Client: A tryptophan sits in a loop at the site I'm interested in, on the acylphosphatase of Glaciihabitans tibetensis.

The target sequence is: MAKNPRREETIRVIRKHAVVRGQVQGSGFRYYTQTEAIRRGLRGYVRDSADGSIEVEVEGDDTTVEDLIDWLKVGPTWAKVEKVEVAERLPSGRPGFHIL

My starting minibinder, 93 residues long, is: MVKIEVPDYDVGDYMAFAVHEVAKKYGIKGVEARAVKEDGKTYFILKSEESLEELVKLIIEYHKEYGGDIIEEEMYEEVLESLKELLEEAKKQ

Predicted structure:
Amino acid sequence: MAKNPRREETIRVIRKHAVVRGQVQGSGFRYYTQTEAIRRGLRGYVRDSADGSIEVEVEGDDTTVEDLIDWLKVGPTWAKVEKVEVAERLPSGRPGFHIL
Amino acid sequence: MVKIEVPDYDVGDYMAFAVHEVAKKYGIKGVEARAVKEDGKTYFILKSEESLEELVKLIIEYHKEYGGDIIEEEMYEEVLESLKELLEEAKKQ
């Protein structure tokens, strides 16, 4: 009886939900986030929320996801990121990183 | 400073992204760019300590080179038209 399991030796896939607060909307933050996520091979989405925050979900290799979260805490030079609130999510497996 | 109305927030937000990319590429300092919502309309605001006309020309070139790889065709055309309006306003400075 043959099995063809997925090989999982060094990669752990996680998904995180981040809310980026500060002076962060209207200045292209969503596009910078997408660029950084794609460069890192990450999946997910970014959108502006009505409360002035930016919502990001990012999925991929655990170390790489954490690296993107660290980038969000700083953001692009012109943004004033004051706080990033992070929560865990279950991976979805959906491809691409989308601006909503 | 120049300020123009844009079709919607997404167009203005992308324009701000493009401005910041150009400023970084050419080392242009003192640039502020953002989309703002006022009275049910969206505006794009651009400030620069350098020539606004020359900056906007560079942004148009950036958009023609890269914009089609980043945004969909309809939005690409809306951004291009908005950048042309921005250029005309910048020439008045």

Consultant: That is the target's Trp78. The site also includes a loop from Gln25 to Gly28, a helix carrying Arg30, Tyr31 and Tyr32, and Asp48 on a strand. Your binder faces them mainly with its first helix and second strand. Every structure and binding change we discuss is computed by a model, not measured.

Client: Each step makes swaps in the baseline, the best binder so far. What about glutamine in place of Asp10, phenylalanine in place of Ala16 and isoleucine in place of Glu21?

Consultant: That is predicted to be very harmful, and no reliable bound arrangement emerges. In the baseline, Asp10 forms a salt bridge with the target's Arg30, Ala16 rests on its Ser27, and Glu21 hydrogen-bonds to its Tyr32. Lost polar contacts or crowding by the new ring could be responsible.

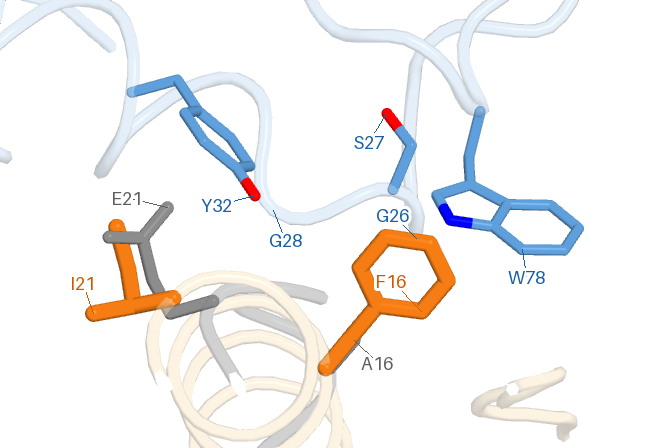
Phenylalanine in place of Ala16 and isoleucine in place of Glu21 near the target's Ser27 and Tyr32, with old side chains gray, new ones orange and target residues blue. Each close-up shows one of several predicted models, with close polar atoms joined by dashes; the description keeps to bonds found in a majority of the models.

Client: Asparagine in place of Asp10, with glutamate in place of Met75?

Consultant: The pair is predicted to be harmful. Neutral asparagine reduces the salt bridge with the target's Arg30 to a hydrogen bond, and glutamate gives up methionine's faint contact with the target's Tyr31. This step cannot pin the loss on either swap.

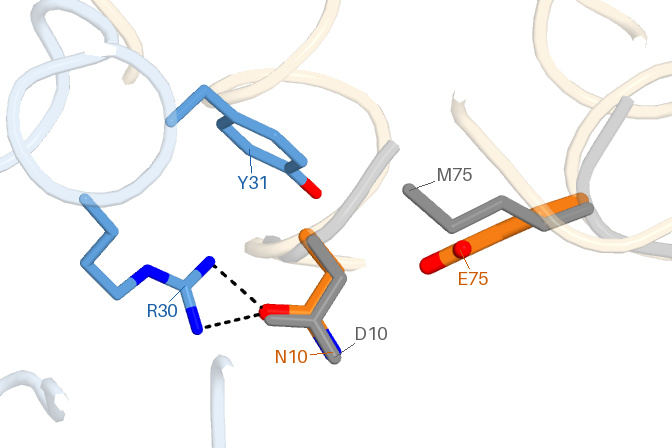
Asparagine in place of Asp10 and glutamate in place of Met75, with the target's Arg30 and Tyr31.

Client: Leucine in place of Asp10 and glutamine in place of Asp13?

Consultant: Very harmful, the prediction says, with no trustworthy placement of the binder. Both aspartates pair with the target's Arg30, and Asp13 also hydrogen-bonds to the backbone of its Ser27 and Gly28. A carboxylate suits an arginine flanked by backbone amides, so removing both acids probably costs an anchor.

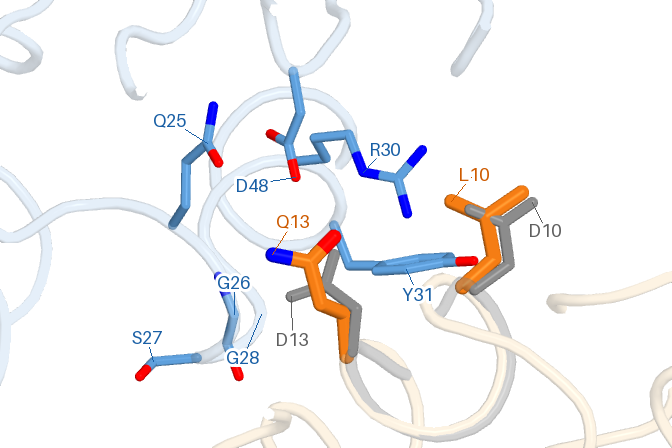
Leucine in place of Asp10 and glutamine in place of Asp13, laid onto the baseline's pose near the target's Ser27, Gly28 and Arg30.

Client: Alanine in place of Glu21, arginine in place of Lys24 and threonine in place of Ala33?

Consultant: These are predicted to be harmful. Alanine keeps a backbone hydrogen bond with the target's Tyr32 but loses glutamate's side-chain bond and packing there. The other positions only graze the target before and after, so the shortened side chain is the likeliest cause, though it isn't tested alone.

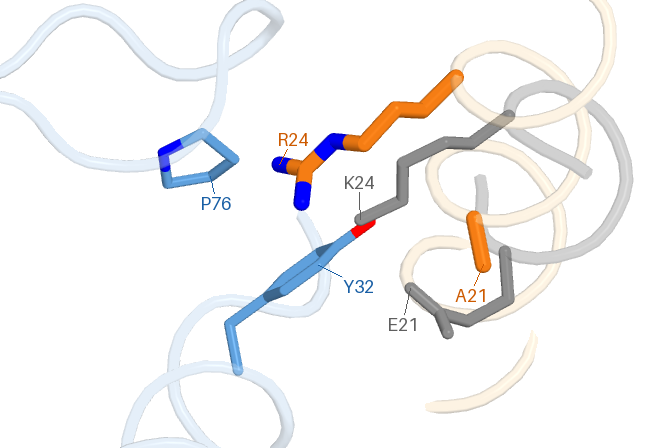
Alanine in place of Glu21 and arginine in place of Lys24, with the target's Tyr32 and Pro76.

Client: Phenylalanine in place of Tyr9, valine in place of Ala16 and serine in place of Gly68?

Consultant: This step is predicted to be helpful, and all three swaps enter the baseline. Without the hydroxyl, residue 9 stops hydrogen-bonding to the target's Gly26 and Asp48 and lies against its Gln25 and Gly26. Valine offers the target's Ser27 more nonpolar surface, while residue 68 stays out of contact. The binder's Asp13 now meets the target's Tyr31, and the binder's His20 loses its hydrogen bonds. Better packing may outweigh those bonds, but the credit belongs to the group.

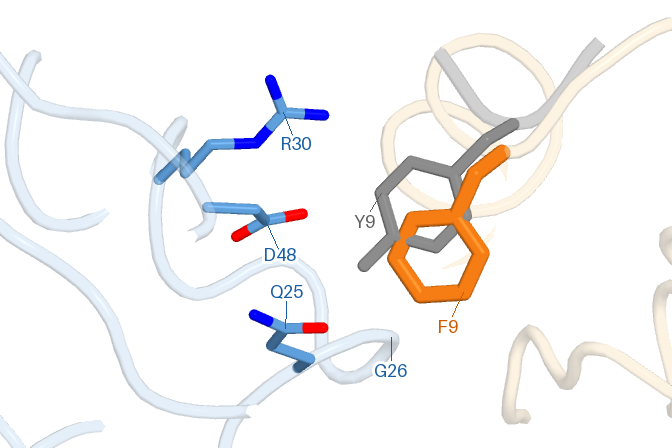
Phenylalanine in place of Tyr9, with the target's Gln25, Gly26 and Asp48.

Client: Threonine in place of Asp10, arginine in place of His20 and valine in place of Ala35?

Consultant: The combination is predicted to be very harmful. Threonine trades the salt bridge for a hydrogen bond and packing at the target's Arg30. Arginine keeps histidine's contact with the target's Trp78 and reaches its Tyr32 and Thr77. Valine loses the backbone hydrogen bond to the target's Gly26, perhaps because its branched side chain holds the chains apart.

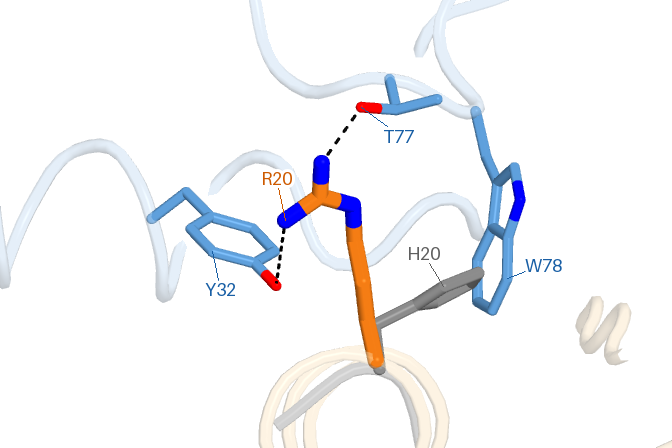
Arginine in place of His20, with the target's Tyr32, Thr77 and Trp78.

Client: Phenylalanine in place of Asp10, proline in place of Tyr14 and isoleucine in place of His20?

Consultant: Predicted binding suffers badly, making this a very harmful step. Residue 10 leaves the target's Arg30 for its Leu100. Proline still touches the target's Tyr31, but it lacks tyrosine's aromatic face and tends to disrupt helices. Isoleucine's contacts with the target's Tyr32 and Trp78 apparently cannot compensate.

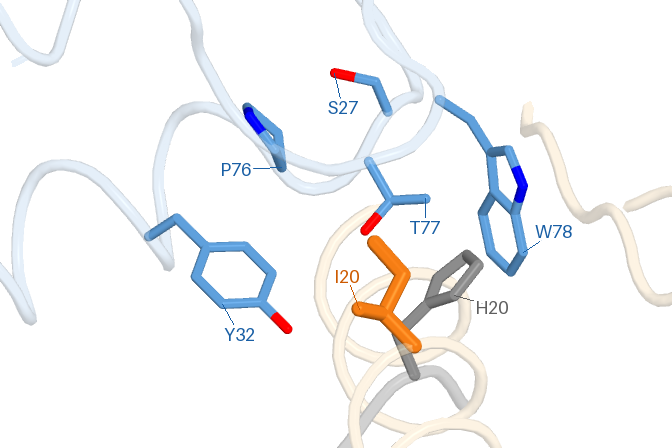
Isoleucine in place of His20, with the target's Tyr32 and Trp78.

Client: Leucine in place of Ala18 and glutamine in place of His20?

Consultant: They are predicted to be harmless, with no clear gain, so the baseline stays. Residue 18 has no lasting target contact either way. Glutamine keeps the packing on the target's Trp78, adds its Tyr32 and hydrogen-bonds to its Thr77. More contacts need not mean stronger predicted binding.

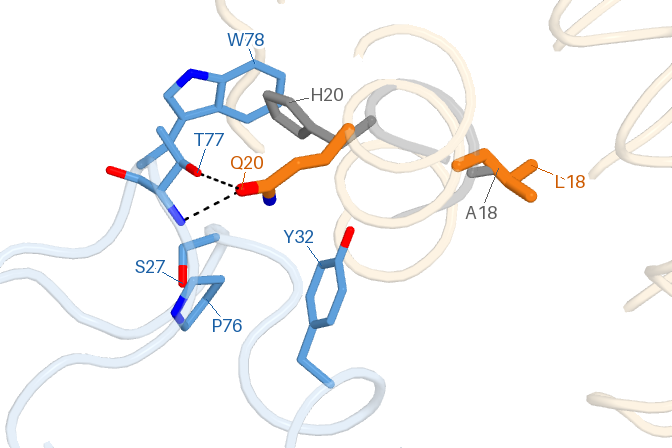
Leucine in place of Ala18 and glutamine in place of His20, with the target's Tyr32, Thr77 and Trp78.

Client: Glutamine in place of His20 again, now with serine in place of Asp69?

Consultant: That too is predicted to be harmless, without displacing the baseline. Glutamine makes the same contacts, and residue 69 remains off the interface. The edge of the site near the target's Trp78 seems to accept either histidine or a polar amide.

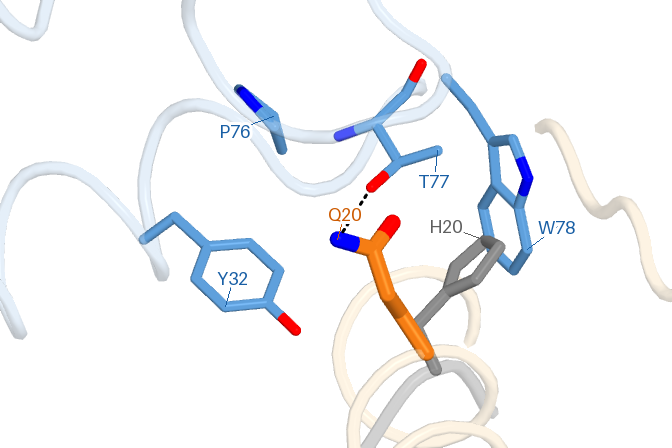
Glutamine in place of His20, with the target's Tyr32, Thr77 and Trp78.

Client: Glutamate in place of Phe9 and valine in place of Ile71?

Consultant: The model predicts these to be harmful. The ring's packing on the target's Gln25 and Gly26 disappears, and a negative charge arrives near its Asp48, where repulsion is likely. Residue 71 just brushes the target's Tyr31 in both forms, so suspicion falls on the glutamate.

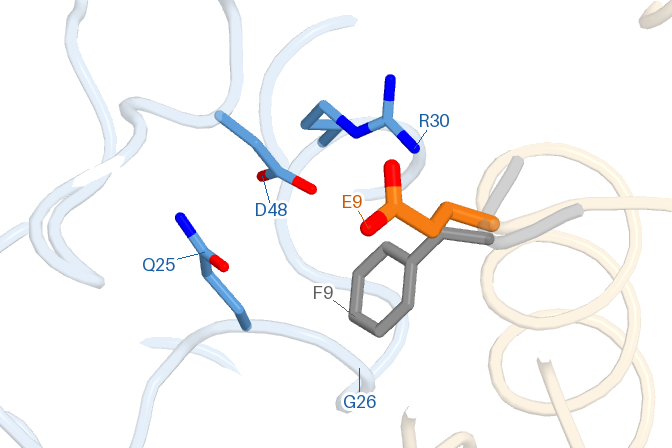
Glutamate in place of Phe9, with the target's Gln25, Gly26 and Asp48.

Client: Asparagine in place of Asp10 and lysine in place of Ser68?

Consultant: This is predicted to be harmless, and the baseline is unchanged. The salt bridge with the target's Arg30 again becomes a hydrogen bond, and residue 68 stays clear of the target. The charge at position 10 therefore looks dispensable here, possibly because the binder's Asp13 still pairs with that arginine.

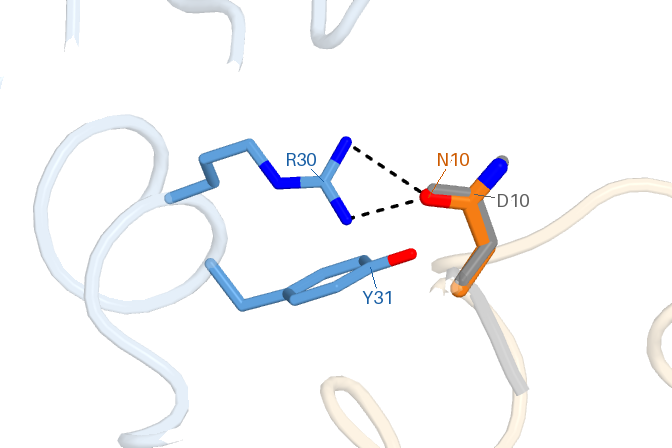
Asparagine in place of Asp10, with the target's Arg30 and Tyr31.

Client: Serine in place of Thr42 and aspartate in place of Glu54?

Consultant: The pair is predicted to be helpful, and both swaps join the baseline. Position 42 is on the binder's third strand and position 54 on its second helix. Neither has steady contact with the target before or after, so the contacts don't explain the gain.

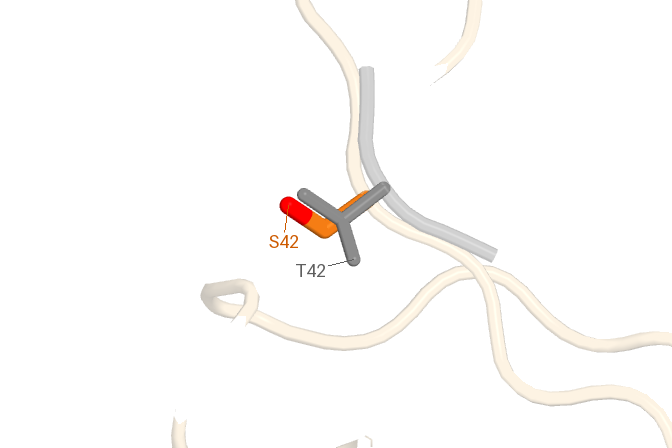
Serine in place of Thr42, with no target residue close enough to draw.

Client: Tryptophan in place of Phe17, glutamine in place of His20 and phenylalanine in place of Ala35?

Consultant: Together they are predicted to be very harmful. Tryptophan spreads beyond the target's Tyr31 and Tyr32 to its Gly28 and Thr35, and glutamine lies along its Pro76 to Trp78. Residue 35 loses its backbone bond to the target's Gly26. The binder's Glu21 and Arg34 also lose their hydrogen bonds to the target. Since glutamine was tolerated earlier, the larger rings are the probable culprits, perhaps by wedging the surfaces apart.

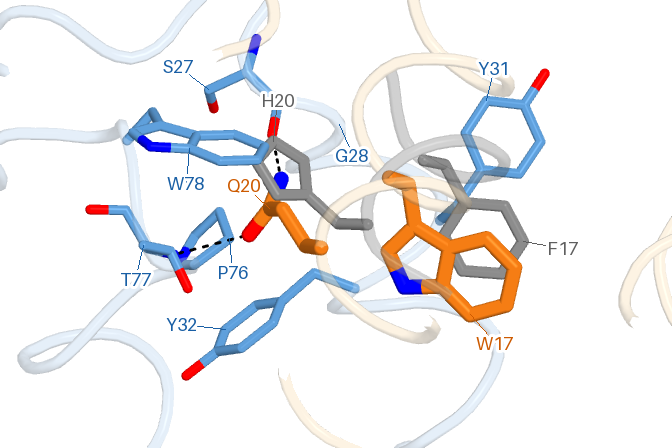
Tryptophan in place of Phe17 and glutamine in place of His20, with the target's Tyr31, Tyr32 and Trp78.

Client: Histidine in place of Tyr14 and histidine in place of Arg34?

Consultant: A very harmful result is predicted. The binder's Arg34 hydrogen-bonds to the backbone of the target's Gln25 and lies against its Gly26, whereas the shorter histidine hardly reaches that loop. At position 14, histidine still meets the target's Tyr31, but with a smaller, more polar ring. Either change could matter.

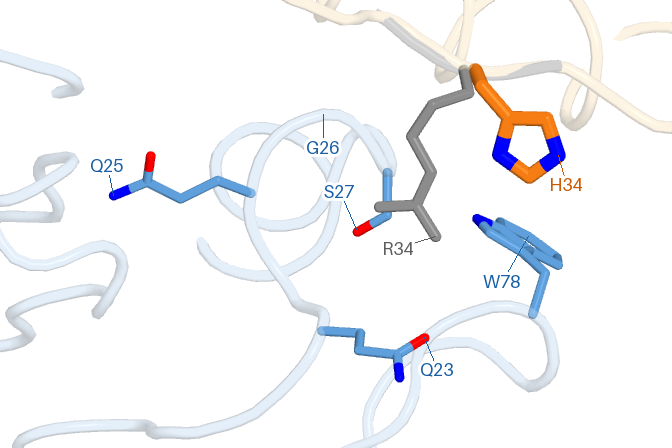
Histidine in place of Arg34, with the target's Gln25 and Gly26.

Client: Tyrosine in place of Phe9, alanine in place of Val16 and tyrosine in place of Ser68?

Consultant: That is predicted to be very harmful. Tyr9 regains its hydrogen bonds to the target's Gly26 and Asp48 but leaves its Gln25, and alanine presents less surface to its Ser27. This supports the earlier move to phenylalanine and valine, although the bulky Tyr68 could contribute without touching the target.

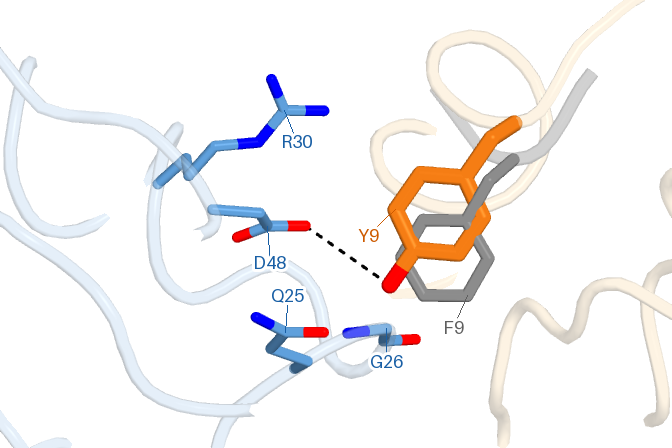
Tyrosine in place of Phe9, with the target's Gln25, Gly26 and Asp48.

Client: Threonine in place of Val16 and asparagine in place of Phe17?

Consultant: They come out as very harmful to predicted binding. Threonine keeps contact with the target's Ser27 and adds a hydrogen bond to its Gly26 backbone. Asparagine still touches the target's Tyr31 and Tyr32, but the binder's Glu21 lets go of the latter. Polar side chains are probably poor substitutes for the nonpolar core of this interface.

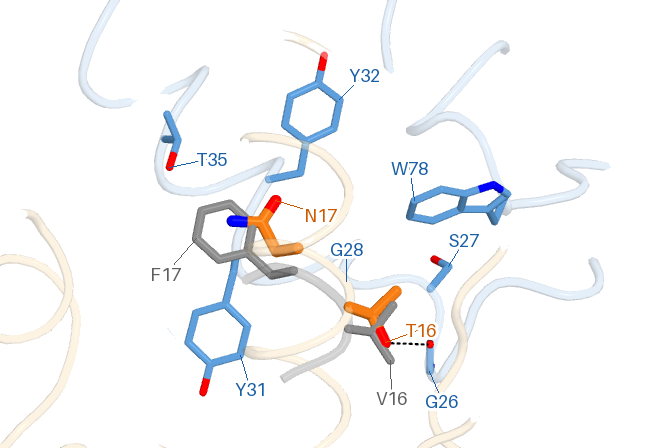
Threonine in place of Val16 and asparagine in place of Phe17, with the target's Ser27, Tyr31 and Tyr32.

Client: Glutamate in place of Met75 and arginine in place of Glu77?

Consultant: These third-helix swaps are predicted to be harmless, and the baseline stands. Glutamate turns a faint contact with the target's Tyr31 into a hydrogen bond, while residue 77 stays off the interface. A bond at the rim may add little because water competes for it.

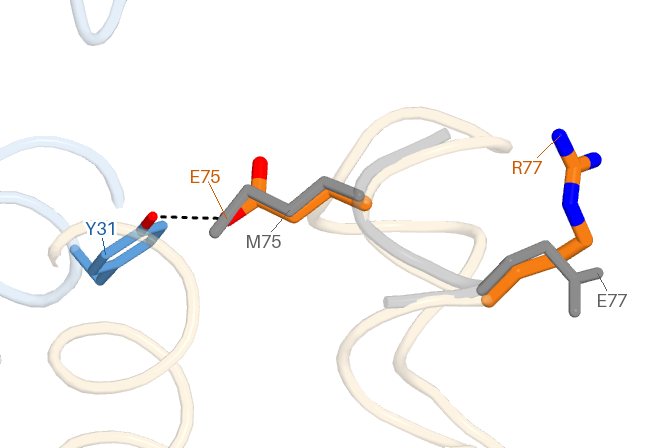
Glutamate in place of Met75 and arginine in place of Glu77, with the target's Tyr31.

Client: Serine in place of Asp69, glutamate in place of Met75 and asparagine in place of Glu85?

Consultant: Harmless again is the prediction, so nothing is carried forward. This time glutamate only skims the target's Tyr31, and the other positions make no lasting contact. Both swaps from the second step have now been tolerated separately on later baselines, leaving that earlier loss unexplained.

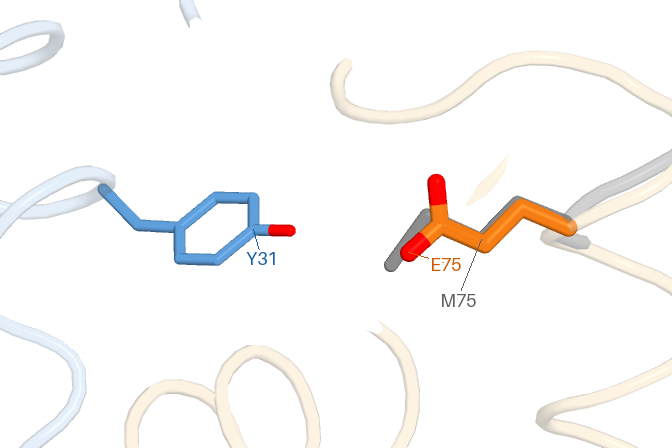
Glutamate in place of Met75, with the target's Tyr31.

Client: Isoleucine in place of Phe9, glutamine in place of Tyr14 and alanine in place of Met75?

Consultant: The set is predicted to be very harmful, and the model finds no dependable complex. It removes the rings that rest on the target's Gln25, Gly26 and Tyr31. Those losses are more plausible causes than the change at position 75, which lies at the fringe.

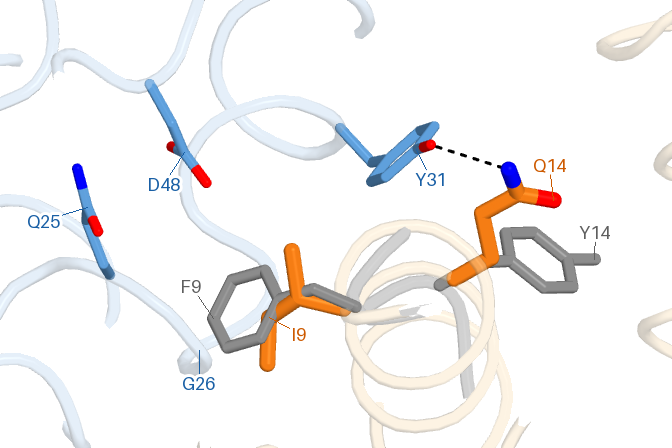
Isoleucine in place of Phe9 and glutamine in place of Tyr14, with the target's Gln25, Gly26 and Tyr31.

Client: Which design is best overall?

Consultant: The one carrying Phe9, Val16, Ser42, Asp54 and Ser68. Its predicted binding is far better than the start's, and its interface is confidently modelled.

Its sequence is: MVKIEVPDFDVGDYMVFAVHEVAKKYGIKGVEARAVKEDGKSYFILKSEESLEDLVKLIIEYHKEYGSDIIEEEMYEEVLESLKELLEEAKKQ

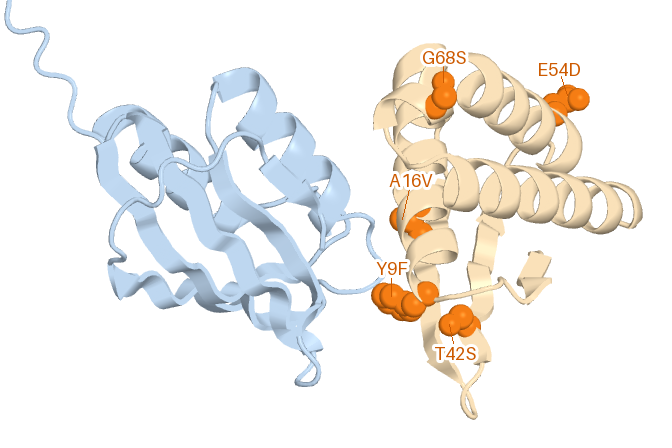
The final complex, with the target pale blue, the binder pale orange and side chains that differ from the start as orange spheres.

Client: So what does this target want from a binder?

Consultant: Allowing that the swaps come in groups, the predictions favor an acid at binder position 13, facing the target's Arg30 and loop backbone, supported by aspartate or possibly asparagine at 10. They favor phenylalanine at 9 and valine at 16 against that loop, aromatic Tyr14 and Phe17 against the target's tyrosines, and Glu21 reaching its Tyr32. On the binder's strand, long Arg34 and small Ala35 preserve hydrogen bonds to the loop backbone. Histidine or glutamine suits position 20, beside the target's Trp78.

They weigh against an acid at 9, nonpolar side chains at 10, bulk at 35, and trading the nonpolar or aromatic side chains at 14, 16 and 17 for more polar ones, even when that adds a hydrogen bond.